# Antibody variants against a Vibrio TUDOR domain-containing protein

The target is the hypervirulence associated protein TUDOR domain-containing protein from Vibrio.

Target sequence: MKTKRKAEDFKVDQKVSWTSQARGAVTKKSGKVVAIKPVGITSSAYAKANFPNHAKMFDGHLDSRKVTLLVEVPNGNAKPKLYLPYPSTLKDED

Starting antibody Fv, numbered sequentially along each chain: VH: EVQLVQSGAEVKKPGSSVKVSCKASGGLFRYYRYSWVRQAPGQGLEWMGGILLYSGTINYAQKFQGRVTITADESTSTAYMELSSLRSEDTAVYYCAREDLRLFGFDIWGQGTLVTVSS VL: NFMLTQPHSVSESPGKTVTISCTRSSGDSENYFVYWYQQRPGSAPTTVIYRNKNRPSGVPDRFSGSIDSSSNSASLTISGLKTEDEADYYCQSFDFDVLVWVFGGGTKLTVL

All structures here are computational predictions, and each outcome is calculated from the modelled interface rather than measured.

## Light p.Leu99Trp

Predicted affinity falls with light p.Leu99Trp. The CDR-L3 leucine only grazes target Lys48 and Ala49, and with tryptophan the complex cannot be modelled reliably. The indole may be too bulky to sit beside this target helix.

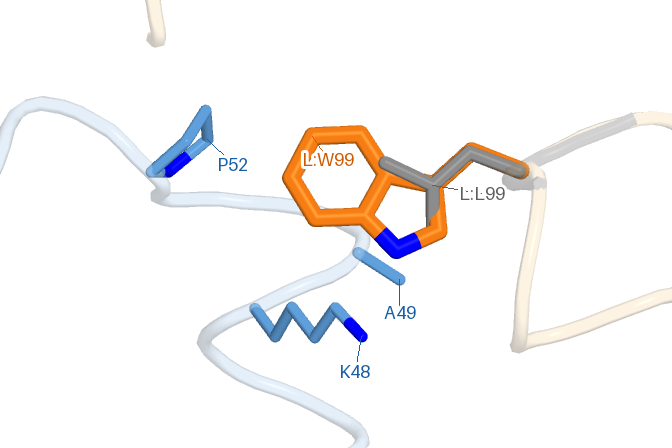
Light p.Leu99Trp overlaid on the parent pose, with the old side chain gray, the new one orange, and target Lys48, Ala49 and Pro52 blue. Dashes in these pictures mark polar contacts in a single prediction; the discussion ignores those that don't recur across predictions.

## Heavy p.Ser55Phe

Heavy p.Ser55Phe is disfavored by the calculation. This CDR-H2 serine hydrogen-bonds to the backbone of target Asn50 and rests against Phe51, while its own backbone bonds to target Asn53. The variant has no dependable pose, plausibly because phenylalanine removes the hydroxyl and demands much more room.

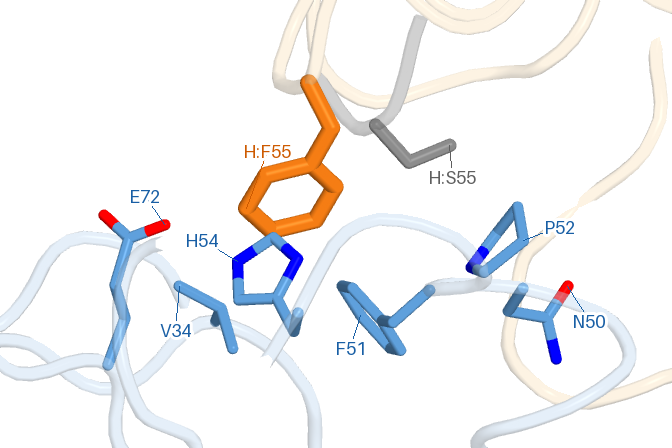
Heavy p.Ser55Phe with target Asn50, Phe51, Pro52 and His54.

## Light p.Phe33Asp

Light p.Phe33Asp brings a large predicted loss. The CDR-L1 phenylalanine covers target Gly40 and Ile41, whereas the aspartate variant cannot be placed with confidence. A carboxylate is probably costly to bury on this nonpolar patch.

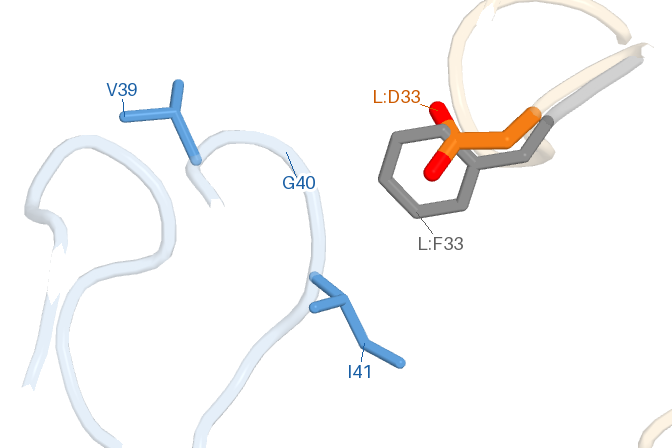
Light p.Phe33Asp overlaid on the parent pose, beside target Val39, Gly40 and Ile41.

## Light p.Phe33Leu

With light p.Phe33Leu, predicted affinity rises, and the variant becomes the parent sequence. Leucine keeps the packing against target Gly40 and Ile41, although heavy Leu101 loses contact with target Asn50. The smaller hydrophobic side chain may fit more comfortably, but the contacts alone do not explain the gain.

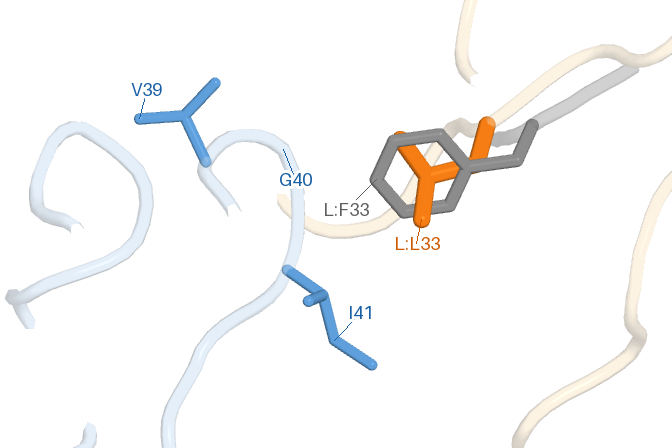
Light p.Phe33Leu beside target Val39, Gly40 and Ile41.

## Light p.Asp97Glu

Light p.Asp97Glu leaves predicted affinity about the same and is not kept. Either acid at this CDR-L3 position merely brushes target Lys48, so the extra methylene does not produce a salt bridge.

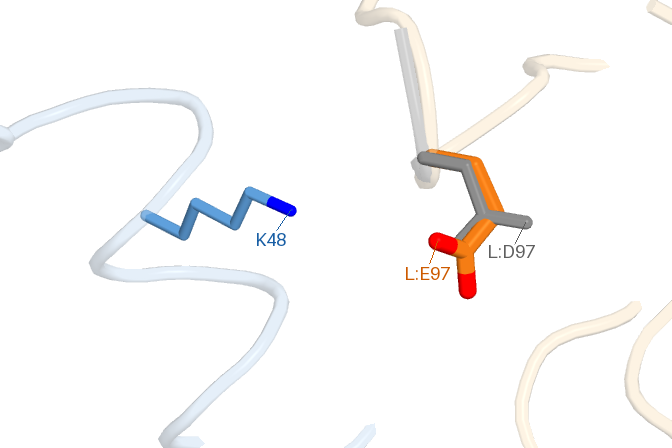
Light p.Asp97Glu near target Lys48.

## Heavy p.Tyr54Lys + heavy p.Ser55Leu + light p.Asn31Ser

The combination heavy p.Tyr54Lys + heavy p.Ser55Leu + light p.Asn31Ser is inferior by the score. Heavy Tyr54 in CDR-H2 lies against target Val34 and Phe51 and hydrogen-bonds to Glu72. Lysine trades these contacts for a salt bridge to target Asp13, but sits near the like charge of target Lys32.

Heavy Leu55 contacts target Asn50 and Phe51 without the serine's hydrogen bonds, and heavy Tyr31 loses its bond to target Lys32. Light Ser31 touches target Ile41 and bonds to Thr42. The cost cannot be assigned to one mutation from this variant.

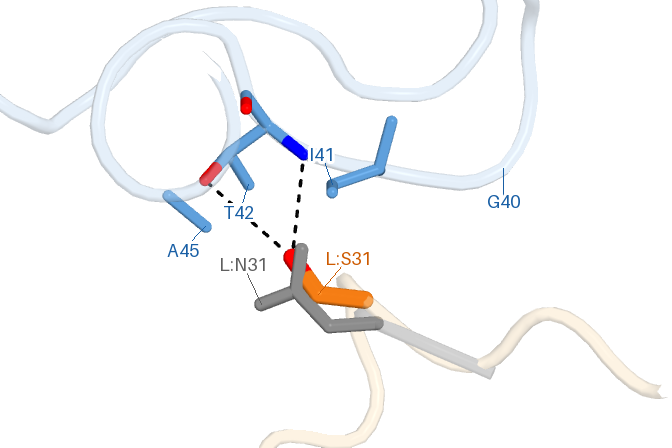
The light p.Asn31Ser mutation of this combination, with target Gly40, Ile41, Thr42 and Ala45.

## Light p.Asn31Ser

On its own, light p.Asn31Ser gives a predicted loss. The CDR-L1 asparagine hydrogen-bonds to the backbone of target Thr42, while serine here makes no consistent contact. Serine does reach that residue in the preceding combination, so its shorter side chain may make the bond less dependable rather than impossible.

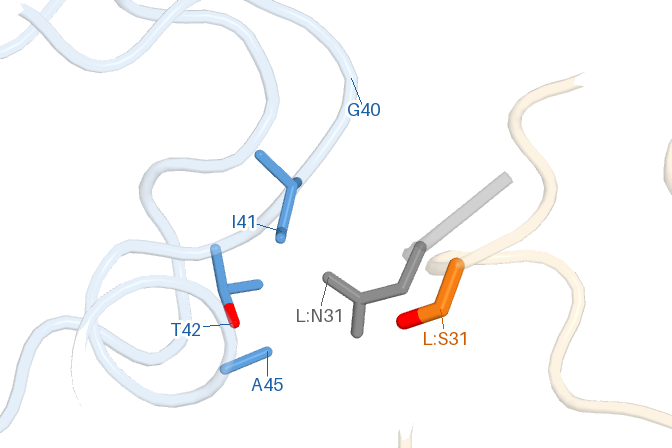
Light p.Asn31Ser with target Gly40, Ile41, Thr42 and Ala45.

## Heavy p.Leu103Val

The calculation is essentially indifferent to heavy p.Leu103Val, and the parent sequence stands. The CDR-H3 leucine meets target Pro38, Ile41 and Tyr46. Valine holds none of these contacts, while heavy Tyr54 gains packing against target Glu72. The leucine's contacts seem to be either dispensable or compensated.

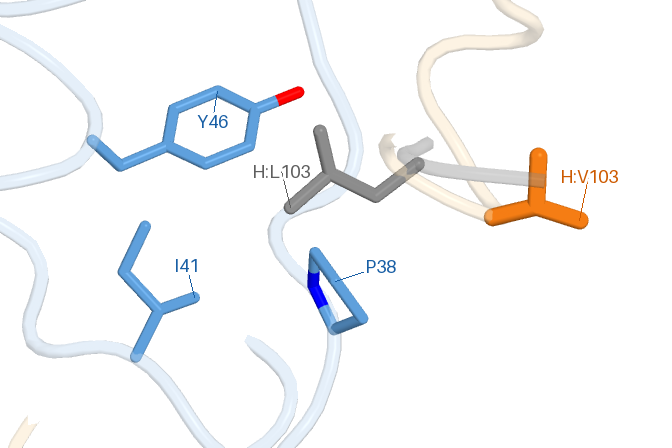
Heavy p.Leu103Val near target Pro38, Ile41 and Tyr46.

## Heavy p.Ser55Glu + heavy p.Leu101Ser + heavy p.Arg102Val

Predicted affinity falls for heavy p.Ser55Glu + heavy p.Leu101Ser + heavy p.Arg102Val. Glutamate lies along target Asn50 to Pro52 and hydrogen-bonds to Asn53 and His54, but lacks the serine's bond to the target Asn50 backbone. In CDR-H3, heavy position 101 loses its backbone bond to target Tyr46. Heavy Val102 picks up contact with target Asn50 as heavy Leu52 loses it. The new contacts apparently do not repay the old, though no mutation is tested separately.

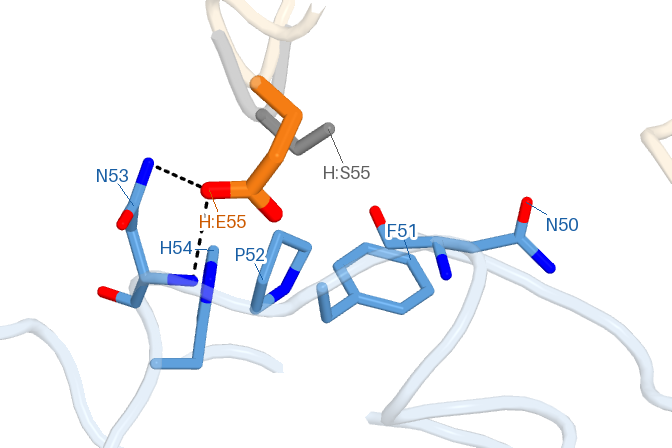
The heavy p.Ser55Glu mutation with target Asn50 through His54.

## Light p.Asp97Ala

Light p.Asp97Ala is about neutral by the score and is not carried forward. Alanine, like aspartate, sits at the fringe of target Lys48. Since neither lengthening nor removing the acid matters much, its charge probably contributes little.

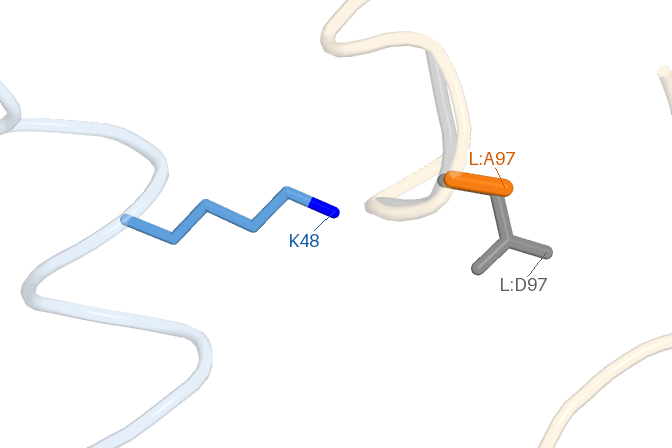
Light p.Asp97Ala near target Lys48.

## Heavy p.Arg33Ser

Heavy p.Arg33Ser is favored by the calculation and enters the parent sequence. The CDR-H1 arginine hydrogen-bonds to target Asn50 and the Ala49 backbone, whereas serine makes no lasting contact. Heavy Arg102 takes over both partners, and heavy Leu101 exchanges its bond to target Tyr46 for contact with Ala35. This CDR-H3 rearrangement may account for the gain, despite some lost packing by heavy Leu103 and light Phe96.

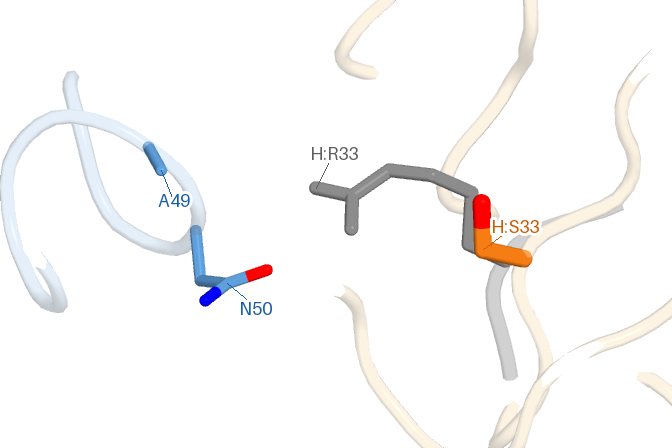
Heavy p.Arg33Ser with target Ala49 and Asn50.

## Light p.Phe96Ser

Predicted affinity falls sharply with light p.Phe96Ser. The CDR-L3 phenylalanine sits against target Ile41 and Ala45, with a backbone bond to target Lys48. Serine only skims the helix, the pose shifts, and heavy Arg102 loses its bonds to target Ala49 and Asn50. The ring likely helps to orient the whole Fv.

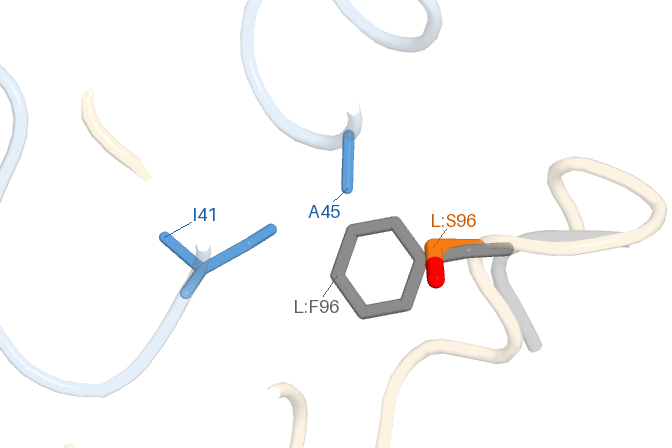
Light p.Phe96Ser beside target Ile41 and Ala45.

## Heavy p.Arg102Gly

A predicted loss follows heavy p.Arg102Gly. The hydrogen bonds to target Ala49 and Asn50 disappear, and heavy Phe104 leaves target Pro38. Heavy Leu101 regains contacts with target Tyr46 and Asn50, apparently without making up the difference. With serine at heavy position 33, neither arginine now remains to engage the target Ala49 backbone, and glycine may also loosen the loop.

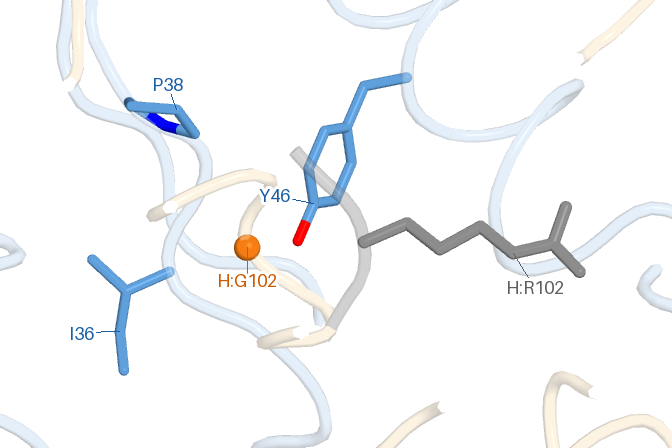
Heavy p.Arg102Gly, with the parent overlaid on the variant's pose, near target Ile36, Pro38 and Tyr46.

## Light p.Glu30Thr

Light p.Glu30Thr is strongly disfavored by the calculation. The CDR-L1 glutamate hydrogen-bonds to target Ser64, and the threonine variant yields no trustworthy pose. A short, branched side chain may fail to reach or may reshape the loop, but that bond alone hardly explains so large an effect.

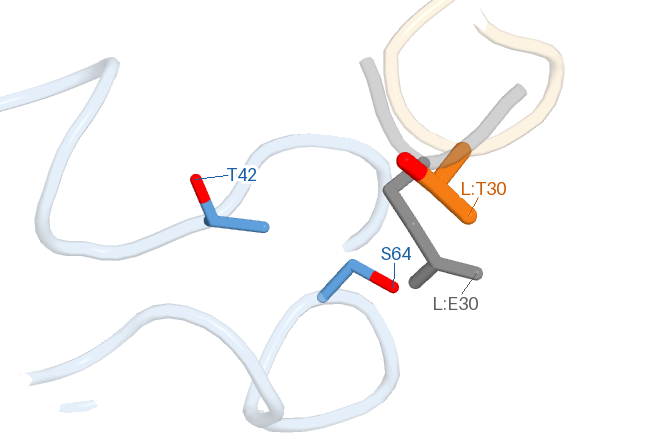
Light p.Glu30Thr overlaid on the parent pose, with target Thr42 and Ser64.

## Light p.Leu33Gln + light p.Phe94Tyr + light p.Asp97Asn

The variant light p.Leu33Gln + light p.Phe94Tyr + light p.Asp97Asn is far inferior by the score. Locally, little is lost: glutamine still covers target Gly40 and Ile41 and adds a bond to the Val39 backbone, tyrosine stays on target Ala49, and asparagine remains peripheral.

In the heavy chain, however, Tyr54, Leu101 and Arg102 lose contacts with target Val34, Ala35 and Ala49, respectively. Burying polar groups on nonpolar surface could also be costly, but the three mutations cannot be disentangled.

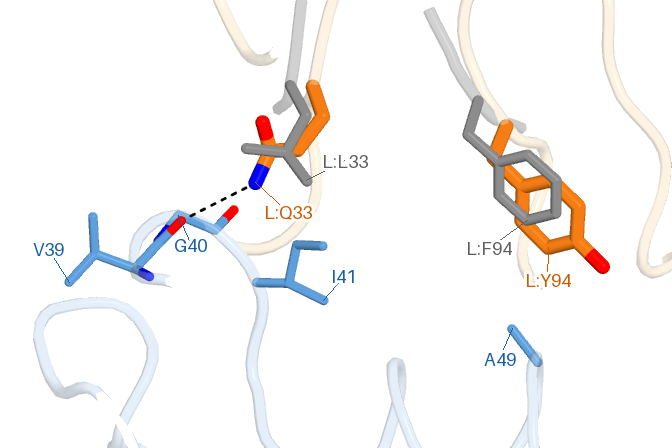
Light p.Leu33Gln and light p.Phe94Tyr with target Val39, Gly40, Ile41 and Ala49.

## Light p.Leu33Phe

The reversion light p.Leu33Phe causes a large predicted loss. Leucine lies on target Gly40 and Ile41, while phenylalanine now gives no reliable complex. The same ring is accommodated in the starting design, which has heavy Arg33, so the size of its penalty seems to depend on the rest of the interface.

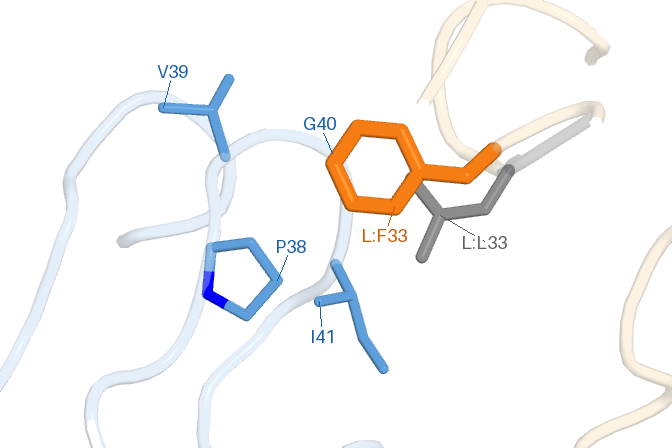
Light p.Leu33Phe overlaid on the parent pose, beside target Pro38 through Ile41.

## Heavy p.Ser33Arg + heavy p.Tyr54Val + heavy p.Leu103Ile

Heavy p.Ser33Arg + heavy p.Tyr54Val + heavy p.Leu103Ile gives a large predicted gain and becomes the parent sequence. Heavy Arg33 again bonds to target Asn50 and the Ala49 backbone, which heavy Arg102 releases. Heavy Val54 keeps the packing against target Val34 and Phe51 without the bond to Glu72, and heavy Ile103 only grazes target Pro38.

The pose shifts: heavy Leu28 meets target Val12, heavy Ser55 rests on target Phe51, and heavy Leu101 recovers its bond to target Tyr46. Heavy Arg30 also escapes the like charge of target Lys32. Since arginine at heavy position 33 is inferior to serine in the earlier comparison, the gain probably depends on one or both of the other mutations, neither of which is isolated.

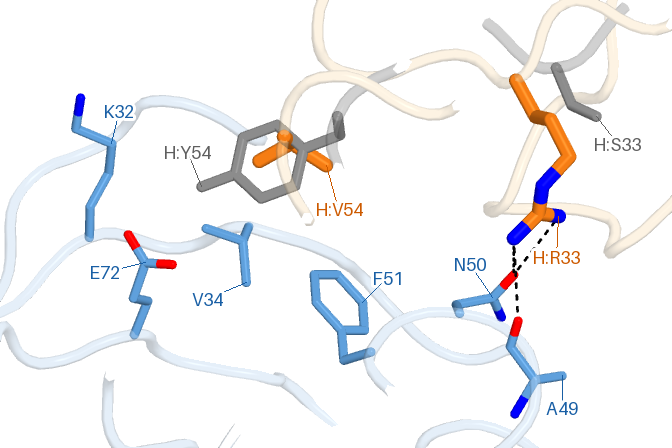
Heavy p.Tyr54Val and heavy p.Ser33Arg with target Lys32, Val34, Ala49, Asn50, Phe51 and Glu72.

## Light p.Leu33Ile

Predicted affinity holds about level with light p.Leu33Ile, so leucine stays. Both isomers contact target Ile41. Light Asn31 loses its hydrogen bonds to target Thr42 at no evident cost, suggesting that they are not essential in this pose.

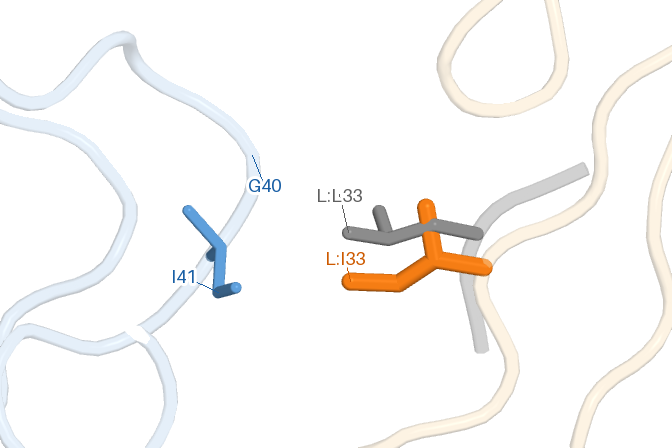
Light p.Leu33Ile beside target Gly40 and Ile41.

## The resulting design and what the target wants

The best design is the variant from heavy p.Ser33Arg + heavy p.Tyr54Val + heavy p.Leu103Ile. Its net difference from the start is heavy p.Tyr54Val + heavy p.Leu103Ile + light p.Phe33Leu. It is far superior to the start by the score, and its interface is modelled with confidence.

Final sequence: VH: EVQLVQSGAEVKKPGSSVKVSCKASGGLFRYYRYSWVRQAPGQGLEWMGGILLVSGTINYAQKFQGRVTITADESTSTAYMELSSLRSEDTAVYYCAREDLRIFGFDIWGQGTLVTVSS VL: NFMLTQPHSVSESPGKTVTISCTRSSGDSENYLVYWYQQRPGSAPTTVIYRNKNRPSGVPDRFSGSIDSSSNSASLTISGLKTEDEADYYCQSFDFDVLVWVFGGGTKLTVL

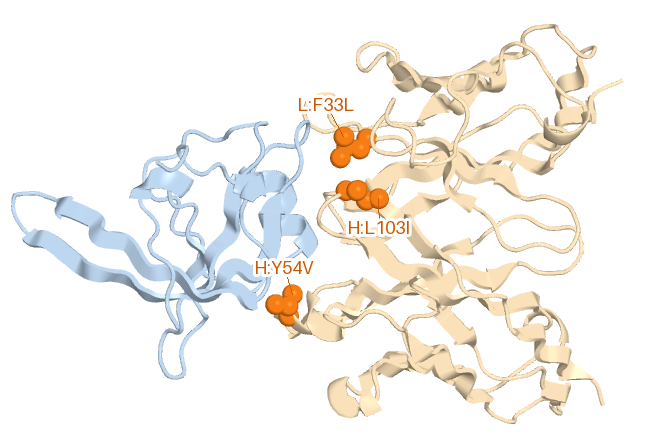
The final complex, with the target pale blue, the binder pale orange and side chains that differ from the start as orange spheres.

The predictions favor nonpolar cover for target Ile41 and the adjacent helix face at Ala45 and Ala49. That means leucine or isoleucine at light position 33 and phenylalanine at light position 96, with light Phe94 alongside. Near target Thr42, they favor retaining the polar light Glu30 and Asn31.

Around target Ala49 and Asn50, the favored designs offer hydrogen bonds from an arginine, at heavy position 33 or 102, and from the small heavy Ser55. In the best model, heavy Val54 supplies compact hydrophobic contact with target Val34 and Phe51, while heavy Leu28 and Tyr31 cover target Val12. Light position 97 and heavy position 103 appear tolerant of the single mutations tried.

The calculations argue against charge or an aromatic ring at light position 33, bulky rings at heavy position 55 or light position 99, and shortening light Glu30, Asn31 or Phe96. They also caution against judging a mutation by its own hydrogen bonds, because contacts elsewhere often rearrange with it.